The starting design is a 120-residue nanobody (VHH) set against a largely helical face of a YCII-related domain-containing protein from Pleosporomycetidae.

Target sequence: MASTSAAPLQEWLVIVPDHSGVLHKRLAARPKHLEGLKADRDDMWLWGGAMLEEPIKEGDTNPPKMAGSACLIGAKTREEVVEKLKNDVYVKEGVWNLDEVKIIPFKSALRKAL

Starting design: EVQLVESGGGLVQPGRSLTLSCAASGFTVSNALMGWYRQAPGKQRELVAAIVKKYPVYIDSVRGRFTISRDNAKNSIYLQMNSLRPEDTALYYCARIVFYGPDFEAGNYWGQGTQVTVSS

The predicted pose of the binder on its target:
């Protein structure tokens, strides 16, 4: 008799800095990066965003000074998270510095929109 | 007022080439994030290529066949489309891509589009 219970997803906090001097590459690649996220499972990208060198100024229409990514990924294993990150356009285009990535098991307590 | 006007679409046979143009007004393209998107009938609009300064990025299905470029003196961007295939048939849009918070494509400025049809 086989068990059919699915292994539960775990939450993984991911912090991945960009390489230095790559904002132009990040900006050009970001539309493709976001298209990739939209194609993934609904429960994979639980939240995410760009880390900034400085807060966005009111009324500023310039692109933000993005310096990396932080996100919460739903995955069964750390290895699944690593594979997802490695295949991202940000790695192909030399944006994410995966040598400095942090991938930390996480347990959400509170999530609210600003 | 931001305006983007595409031109250069048409009906072509497979394997042929077209150049799309996009004239911008109301802002300068020199440091803007600009892109080309396309929408086939019944499908969502999808990115084709994007450029900021001299750095282009392409979706995989067009890489090596399409080239996005910019002419700052004419305040224009272009899409050179080579080796066209029937699956490239779509309404092609020029876009100024802007980031406001975490939303995808929110705040993009779009042109009206130019039709590209690739068929025998």
């Amino acid at each position: 008799m086989a068990s059919t219970s699915a292994a539960p997803l775990q939450e993984w906090l991911v912090i991945v800095p960009d390489h230095s001097g790559v904002l132009h590459k990040r900006l050009a690649a970001r539309p493709k990066h976001l298209e990739g996220l939209k194609a993934d499972r609904d429960d994979m990208w639980l939240w995410g965003g760009a880390m900034l060198e400085e807060p966005i100024k009111e009324g500023d229409t310039n692109p933000p000074k993005m310096a990396g990514s932080a996100c919460l990924i739903g995955a069964k294993t750390r290895e699944e998270v690593v594979e997802k990150l490695k295949n991202d356009v940000y790695v192909k285009e030399g944006v994410w510095n995966l040598d400095e990535v942090k991938i930390i098991p996480f347990k959400s307590a509170l999530r609210k929109a600003l | 007022e931001v305006q983007l006007v595409e031109s250069g679409g048409g009906l072509v046979q497979p394997g042929r080439s077209l150049t799309l143009s996009c004239a911008a007004s109301g802002f300068t393209v020199s440091n803007a994030l600009m892109g080309w998107y396309r929408q086939a009938p019944g499908k969502q609009r999808e990115l084709v290529a994007a450029i900021v300064k001299k750095y282009p990025v392409y979706i995989d299905s067009v890489r090596g066949r399409f080239t996005i470029s910019r002419d700052n003196a004419k305040n224009s961007i272009y899409l050179q489309m080579n080796s066209l295939r029937p699956e490239d048939t779509a309404l092609y849009y020029c876009a100024r891509i802007v980031f406001y918070g975490p939303d995808f494509e929110a705040g993009n400025y779009w042109g009206q589009g130019t039709q590209v049809t690739v068929s025998s």

Residues are numbered sequentially along each chain, not by an antibody convention. All structures and binding effects described here come from computation rather than measurement.

The binder's CDR2 lies along the target helix that includes His24, Leu27, Ala28 and Lys32, with Leu33 of CDR1 also reaching target Leu27. From the framework, Leu47 meets target Pro31 and Lys32, while Asp60 forms salt bridges with target Lys32 and Lys92. In CDR3, Ile97 rests on target Pro31, Phe99 spans the helix and a neighbouring loop, and Phe104 lies against target Leu34 and Lys38. Each mutant is compared with the baseline, the best design up to that point.

## Phe99 to Pro

For the Phe99 to Pro mutant, the predicted verdict is an improved binder. The phenylalanine contacts target Leu27, Arg30, Pro64 and Met66. Proline sits against target Pro63 and Pro64 and makes a backbone hydrogen bond to Arg30. Elsewhere, binder Leu33 gains contact with target Pro31, and binder Leu47 with target Glu35. Proline restricts the backbone, so a better CDR3 shape may outweigh the lost aromatic surface. The mutation is carried forward.

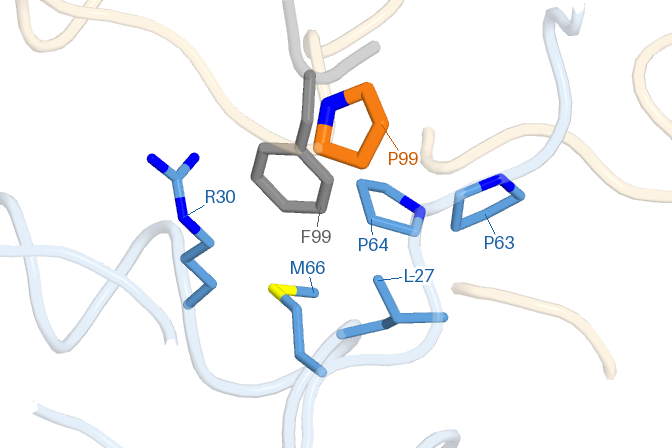
Phe99 to Pro, with the old side chain in gray, the new in orange, and target Leu27, Arg30, Pro63, Pro64 and Met66 in blue. Throughout, dashed lines are the polar contacts of just the one model drawn; the text counts only contacts that most of the models share.

## Tyr58 to Glu

Introducing Tyr58 to Glu sharply lowers the predicted affinity. In the baseline, this CDR2 residue makes a backbone hydrogen bond to target Lys32; the mutant cannot be placed reliably on the target. Since glutamate offers the same backbone groups, the tyrosine side chain may be needed to support the local fold. The baseline stands.

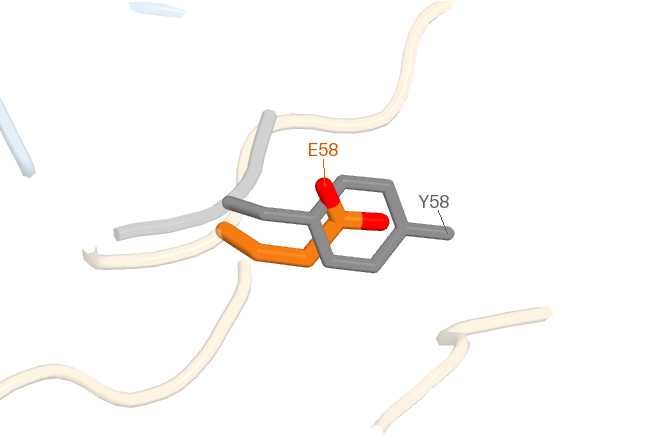
Tyr58 to Glu, with no target residue near enough to be drawn.

## Val98 to Ala

The Val98 to Ala mutant outperforms the baseline in modelled binding. Valine at this CDR3 position makes a backbone hydrogen bond to target Arg30, whereas alanine only grazes that residue in this model. The contacts do not explain the gain, although removing a β-branched side chain could let the loop settle more easily. Ala98 joins Pro99 in the baseline.

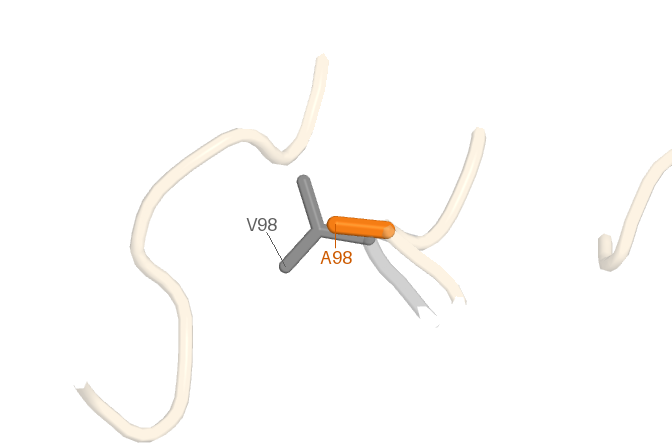
Val98 to Ala, with no target residue within drawing range.

## Tyr55 to Trp

Tyr55 to Trp, compared with the baseline, is predicted to reduce affinity. The CDR2 tyrosine lies across target His24, Lys25 and Ala28, and tryptophan keeps the first two contacts but loses Ala28. The larger indole apparently fits this stretch of helix less well, and Tyr55 is retained.

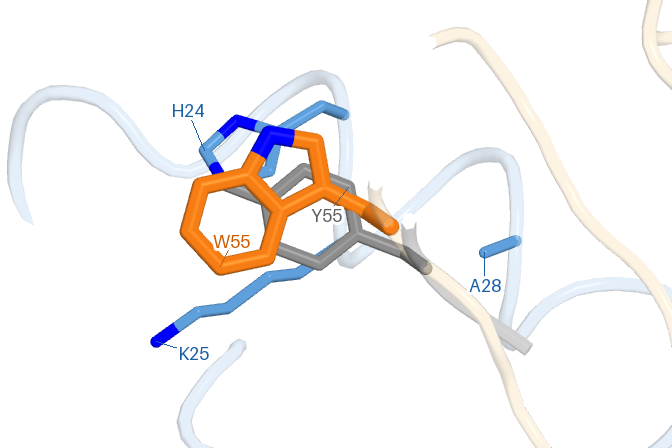
Tyr55 to Trp beside target His24, Lys25 and Ala28.

## Ile59 to Leu and Gly101 to Asn

With Ile59 to Leu and Gly101 to Asn, the binder is expected to hold the target more loosely. Position 59 in CDR2 makes only marginal contact with target Lys32 in either form. In CDR3, Asn101 turns a slight contact with target Arg30 into a backbone hydrogen bond, but binder Val57 loses target Lys32 and binder Phe104 loses target Leu37. The lost packing may outweigh the new bond, though the cost cannot be assigned to either mutation. Neither is kept.

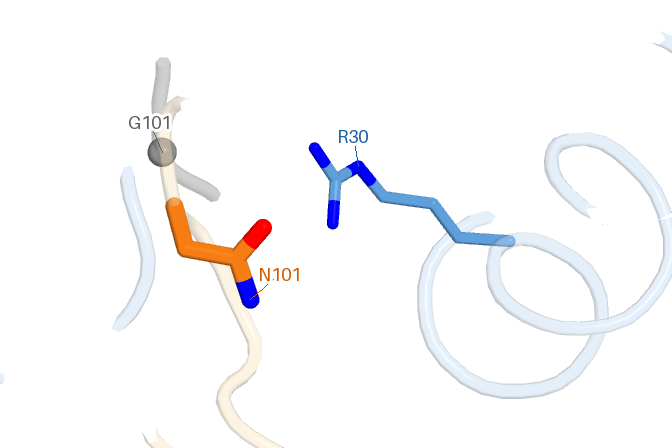
Gly101 to Asn beside target Arg30.

## Val52 to Tyr

Should the binder carry Val52 to Tyr, its affinity is predicted to rise. Valine at this CDR2 position touches target Leu27 and Ala28, and tyrosine keeps both while extending to His24. The broader coverage of the helix plausibly more than repays a lost contact between binder Val57 and target Lys32. Tyr52 enters the baseline.

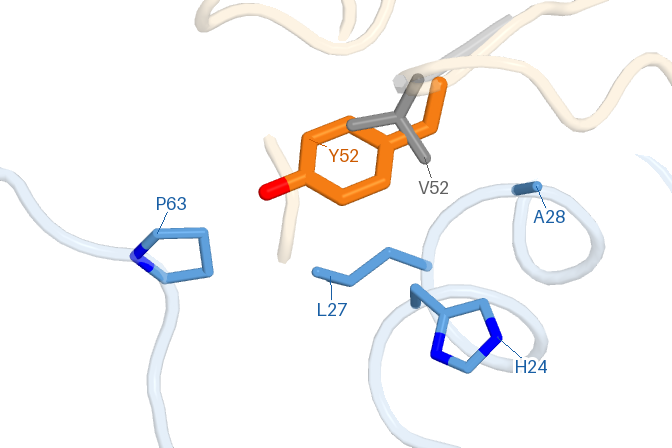
Val52 to Tyr among target His24, Leu27, Ala28 and Pro63.

## Tyr100 to Trp

The computed verdict on Tyr100 to Trp is a roughly equivalent binder. The CDR3 tyrosine rests on the target loop residues Ile56 and Pro64, while tryptophan retains only Pro64. Aromatic rings pack well against proline, and either ring may suffice here. The baseline keeps Tyr100.

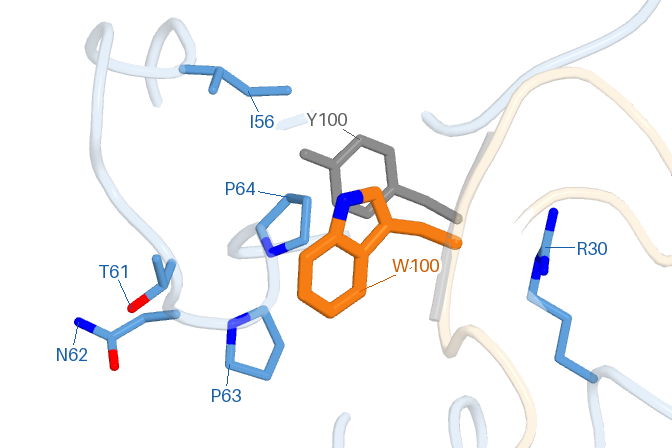
Tyr100 to Trp with target Arg30, Ile56, Thr61, Asn62, Pro63 and Pro64.

## Ala50 to Leu

Introducing Ala50 to Leu lowers the modelled affinity. The small CDR2 alanine sits against target Pro31; leucine meets Ala28 instead, and the binder shifts. Binder Tyr52 and Pro99 gain contacts with target Pro63 and Pro64 respectively, and binder Tyr100 forms a backbone hydrogen bond to target Arg30. However, binder Leu33 leaves target Pro31, and binder Leu47 loses its contact with target Lys32 and its backbone hydrogen bond to Glu35. Leucine seems too bulky for close seating on the helix, and Ala50 stays.

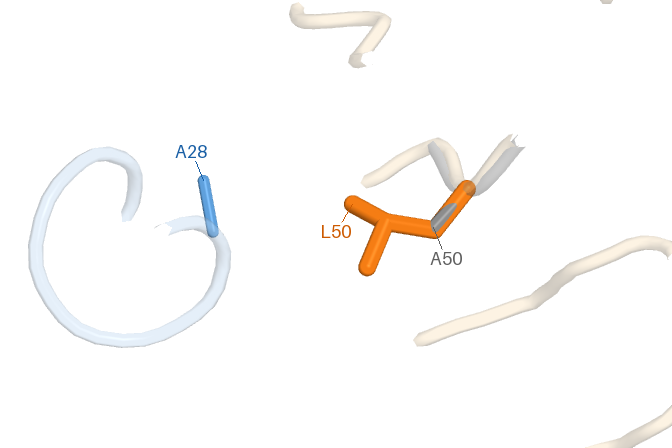
Ala50 to Leu near target Ala28, with the old binder laid onto the new pose.

## Tyr100 to Gly

The Tyr100 to Gly mutant underperforms the baseline in predicted binding. Packing against target Ile56 and Pro64 gives way to faint contact with Arg30 and Pro64. Given that tryptophan is tolerated, this suggests a need for a substantial side chain against the target loop, though glycine may also loosen CDR3. The mutation is not adopted.

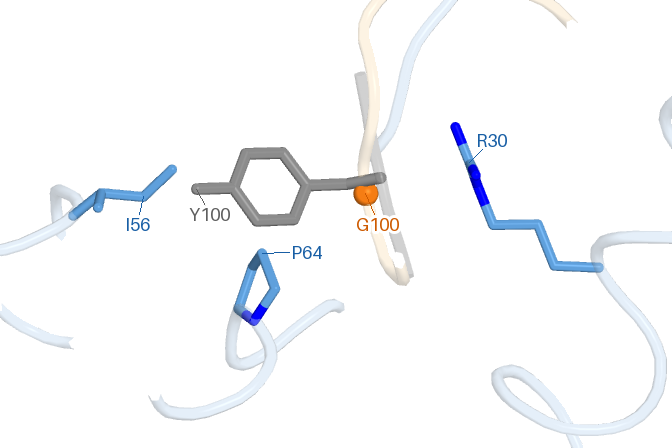
Tyr100 to Gly with target Arg30, Ile56 and Pro64.

## Ala98 to Pro

Ala98 to Pro is predicted to preserve roughly the baseline's affinity. In the current baseline, Ala98 makes a backbone hydrogen bond to target Arg30, which proline merely brushes. As with the earlier replacement of valine, that bond seems a poor guide to the outcome. Ala98 remains.

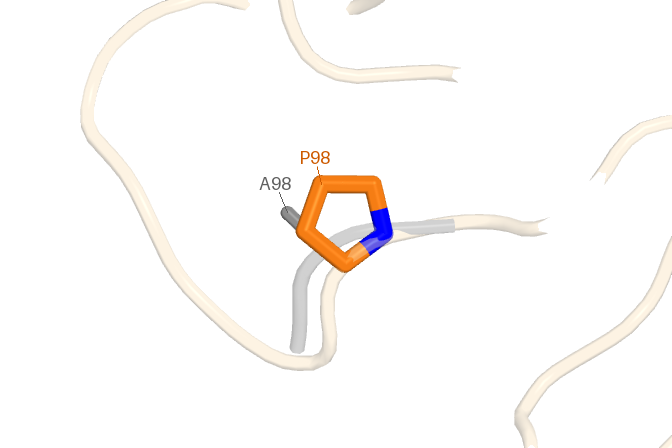
Ala98 to Pro, with no target residue close enough to appear.

## Tyr58 to Trp and Phe104 to Val

With Tyr58 to Trp and Phe104 to Val, the binder is expected to hold the target far more loosely. Trp58 lacks the backbone hydrogen bond to target Lys32 and finds no lasting contact in its place. Phe104 covers target Leu34, Leu37 and Lys38, whereas the shorter valine meets Pro31 and Leu34. The binder shifts: its Tyr52 gains target Pro63, but its Leu33 and Leu47 both leave target Pro31, and Leu47 also loses target Lys32. Either mutation could have unseated it, and neither is kept.

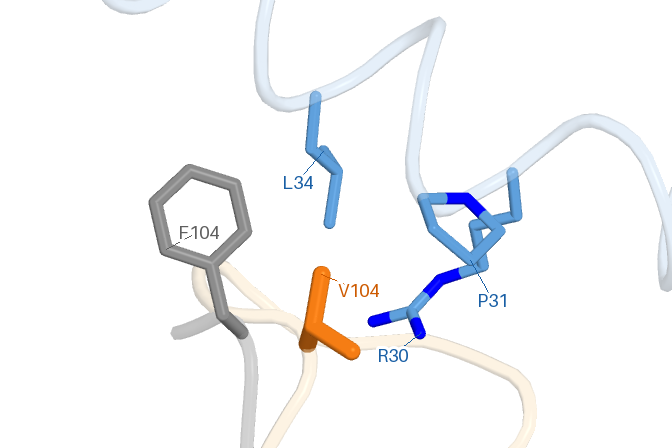
Phe104 to Val with target Arg30, Pro31 and Leu34, the old binder laid onto the new pose.

## Leu33 to Val and Lys54 to Asp

Should the binder carry Leu33 to Val and Lys54 to Asp, its affinity is predicted to rise. The shorter Val33 in CDR1 keeps target Leu27 but gives up Pro31, and position 54 in CDR2 has no persistent target contact before or after. Nearby, binder Tyr52 gains target Pro63, while binder Tyr55 gains packing on target Ala28 and a hydrogen bond to Glu93. Binder Leu47 loses its backbone bond to target Glu35, and binder Phe104 its contact with target Leu37. Better seating of CDR2 may explain the net gain, and both mutations are carried forward.

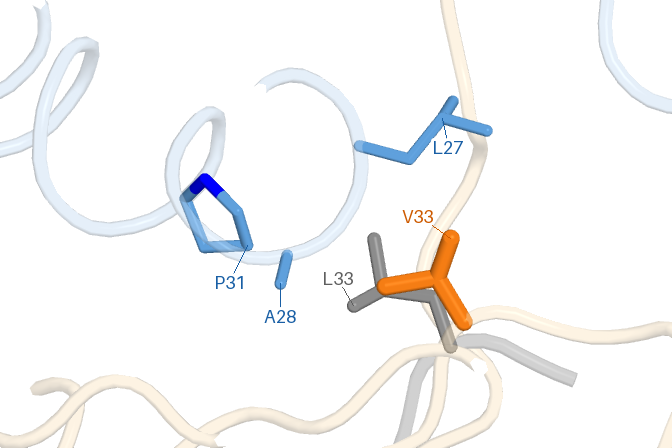
Leu33 to Val beside target Leu27, Ala28 and Pro31.

## Val33 to Leu and Ala106 to Gly

For Val33 to Leu with Ala106 to Gly, the computed verdict is an approximately equivalent binder. Restoring leucine adds target Pro31 to the contact with Leu27, while position 106 in CDR3 makes no consistent contact either way. A backbone hydrogen bond to target Arg30 passes from binder Ala98 to Gly101. The result hints that valine is not essential at position 33, although the second mutation prevents a clean comparison. The baseline is unchanged.

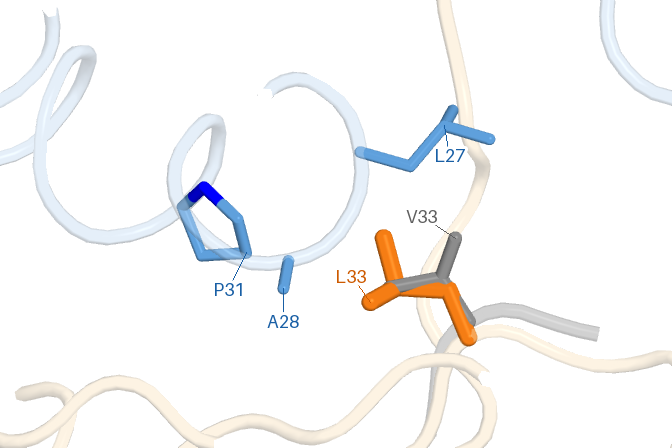
Val33 to Leu beside target Leu27, Ala28 and Pro31.

## Ala98 to Pro on the updated baseline

Introducing Ala98 to Pro, now alongside Val33 and Asp54, again leaves the predicted affinity about the same. This time proline retains the backbone hydrogen bond to target Arg30. Binder Gly101 also bonds to that arginine and binder Phe104 regains target Leu37, while binder Tyr55 loses its packing against target Glu93. These exchanges appear to matter little overall, and Ala98 stays.

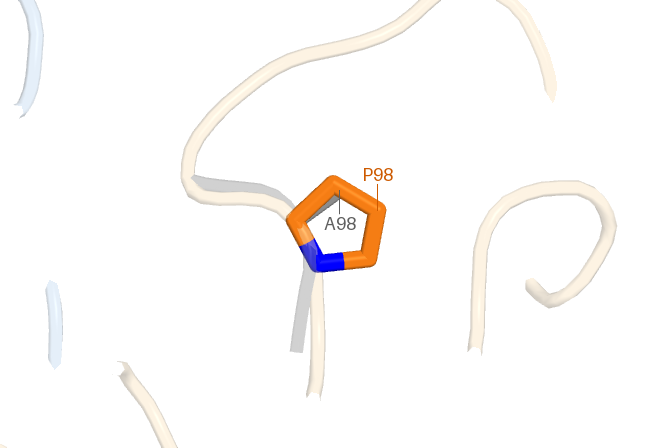
Ala98 to Pro, with no target residue near enough to be shown.

## Tyr100 to His and Phe104 to Ala

The mutant combining Tyr100 to His and Phe104 to Ala falls far below the baseline in modelled binding. In the baseline, Tyr100 covers target Ile56 and Pro64, and Phe104 covers target Leu34 and Lys38; for the mutant, no dependable binding arrangement emerges. Removing one ring and making the other smaller and more polar probably deprives CDR3 of much of its hydrophobic grip, though the two effects cannot be separated. Both mutations are discarded.

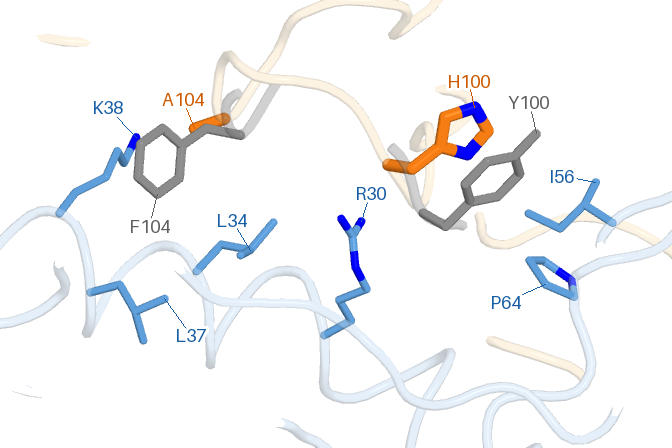
Tyr100 to His and Phe104 to Ala with target Arg30, Leu34, Leu37, Lys38, Ile56 and Pro64, the mutant laid onto the baseline's pose.

## Tyr55 to Leu and Gly101 to Asp

Tyr55 to Leu with Gly101 to Asp is predicted to reduce affinity relative to the baseline. Leucine still meets target His24, Lys25 and Ala28, but loses the tyrosine's packing and hydrogen bond with Glu93. Asp101 gains a backbone hydrogen bond to target Arg30. Elsewhere, binder Val33 reaches target Pro31 and binder Arg45 makes a backbone bond to target Lys38, but binder Glu46 approaches the similarly charged target Glu35. Binder Tyr52 and Val57 also lose target Pro63 and Ala28 respectively. Poorer CDR2 packing and charge repulsion could both contribute, and neither mutation is kept.

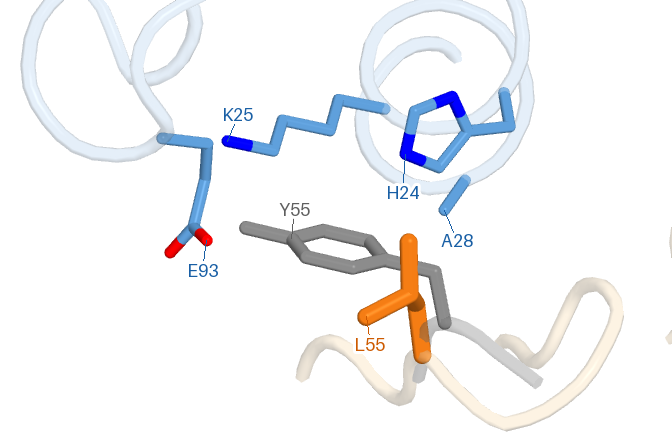
Tyr55 to Leu with target His24, Lys25, Ala28 and Glu93.

## The resulting design

The best design in the series carries Leu33 to Val, Val52 to Tyr, Lys54 to Asp, Val98 to Ala and Phe99 to Pro. It is predicted to bind far better than the starting design, and its interface is modelled with confidence.

Final design: EVQLVESGGGLVQPGRSLTLSCAASGFTVSNAVMGWYRQAPGKQRELVAAIYKDYPVYIDSVRGRFTISRDNAKNSIYLQMNSLRPEDTALYYCARIAPYGPDFEAGNYWGQGTQVTVSS

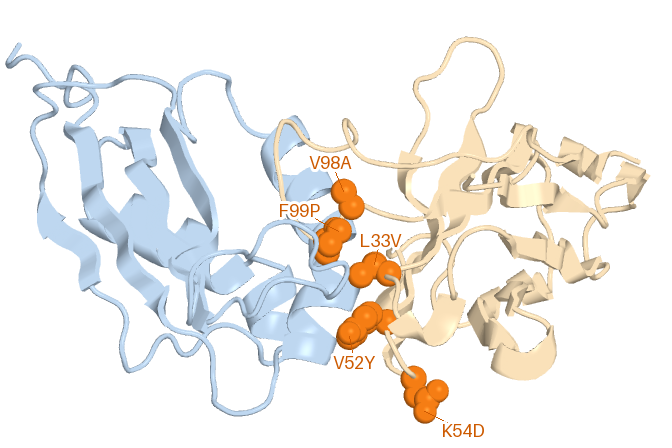
The whole final complex, with the target in pale blue, the binder in pale orange and the side chains that differ from the start as orange spheres.

The predictions favor a binder that lays aromatic side chains along the target helix and the neighbouring loop. In CDR2, Tyr52 and Tyr55 cover the stretch from target His24 to Ala28, with Tyr55 also hydrogen bonding to target Glu93. Around target Pro31 and Lys32, the binder offers a small Ala50, aliphatic Leu47, Val57 and Ile97, a backbone bond at Tyr58 and a salt bridge from Asp60. In CDR3, the favored pattern is alanine or proline at 98, proline at 99, tyrosine or tryptophan at 100 against target Pro64, and phenylalanine at 104 against target Leu34 and Lys38. Binder Val33 and Asp54 are favored as a pair, with their separate contributions unresolved.

The predictions argue against leucine's bulk at binder position 50, tryptophan at 55, glutamate at 58 and glycine at 100. They also discourage shrinking Phe104, replacing Gly101, or placing leucine at 55 or tryptophan at 58, although that evidence comes only from double mutants.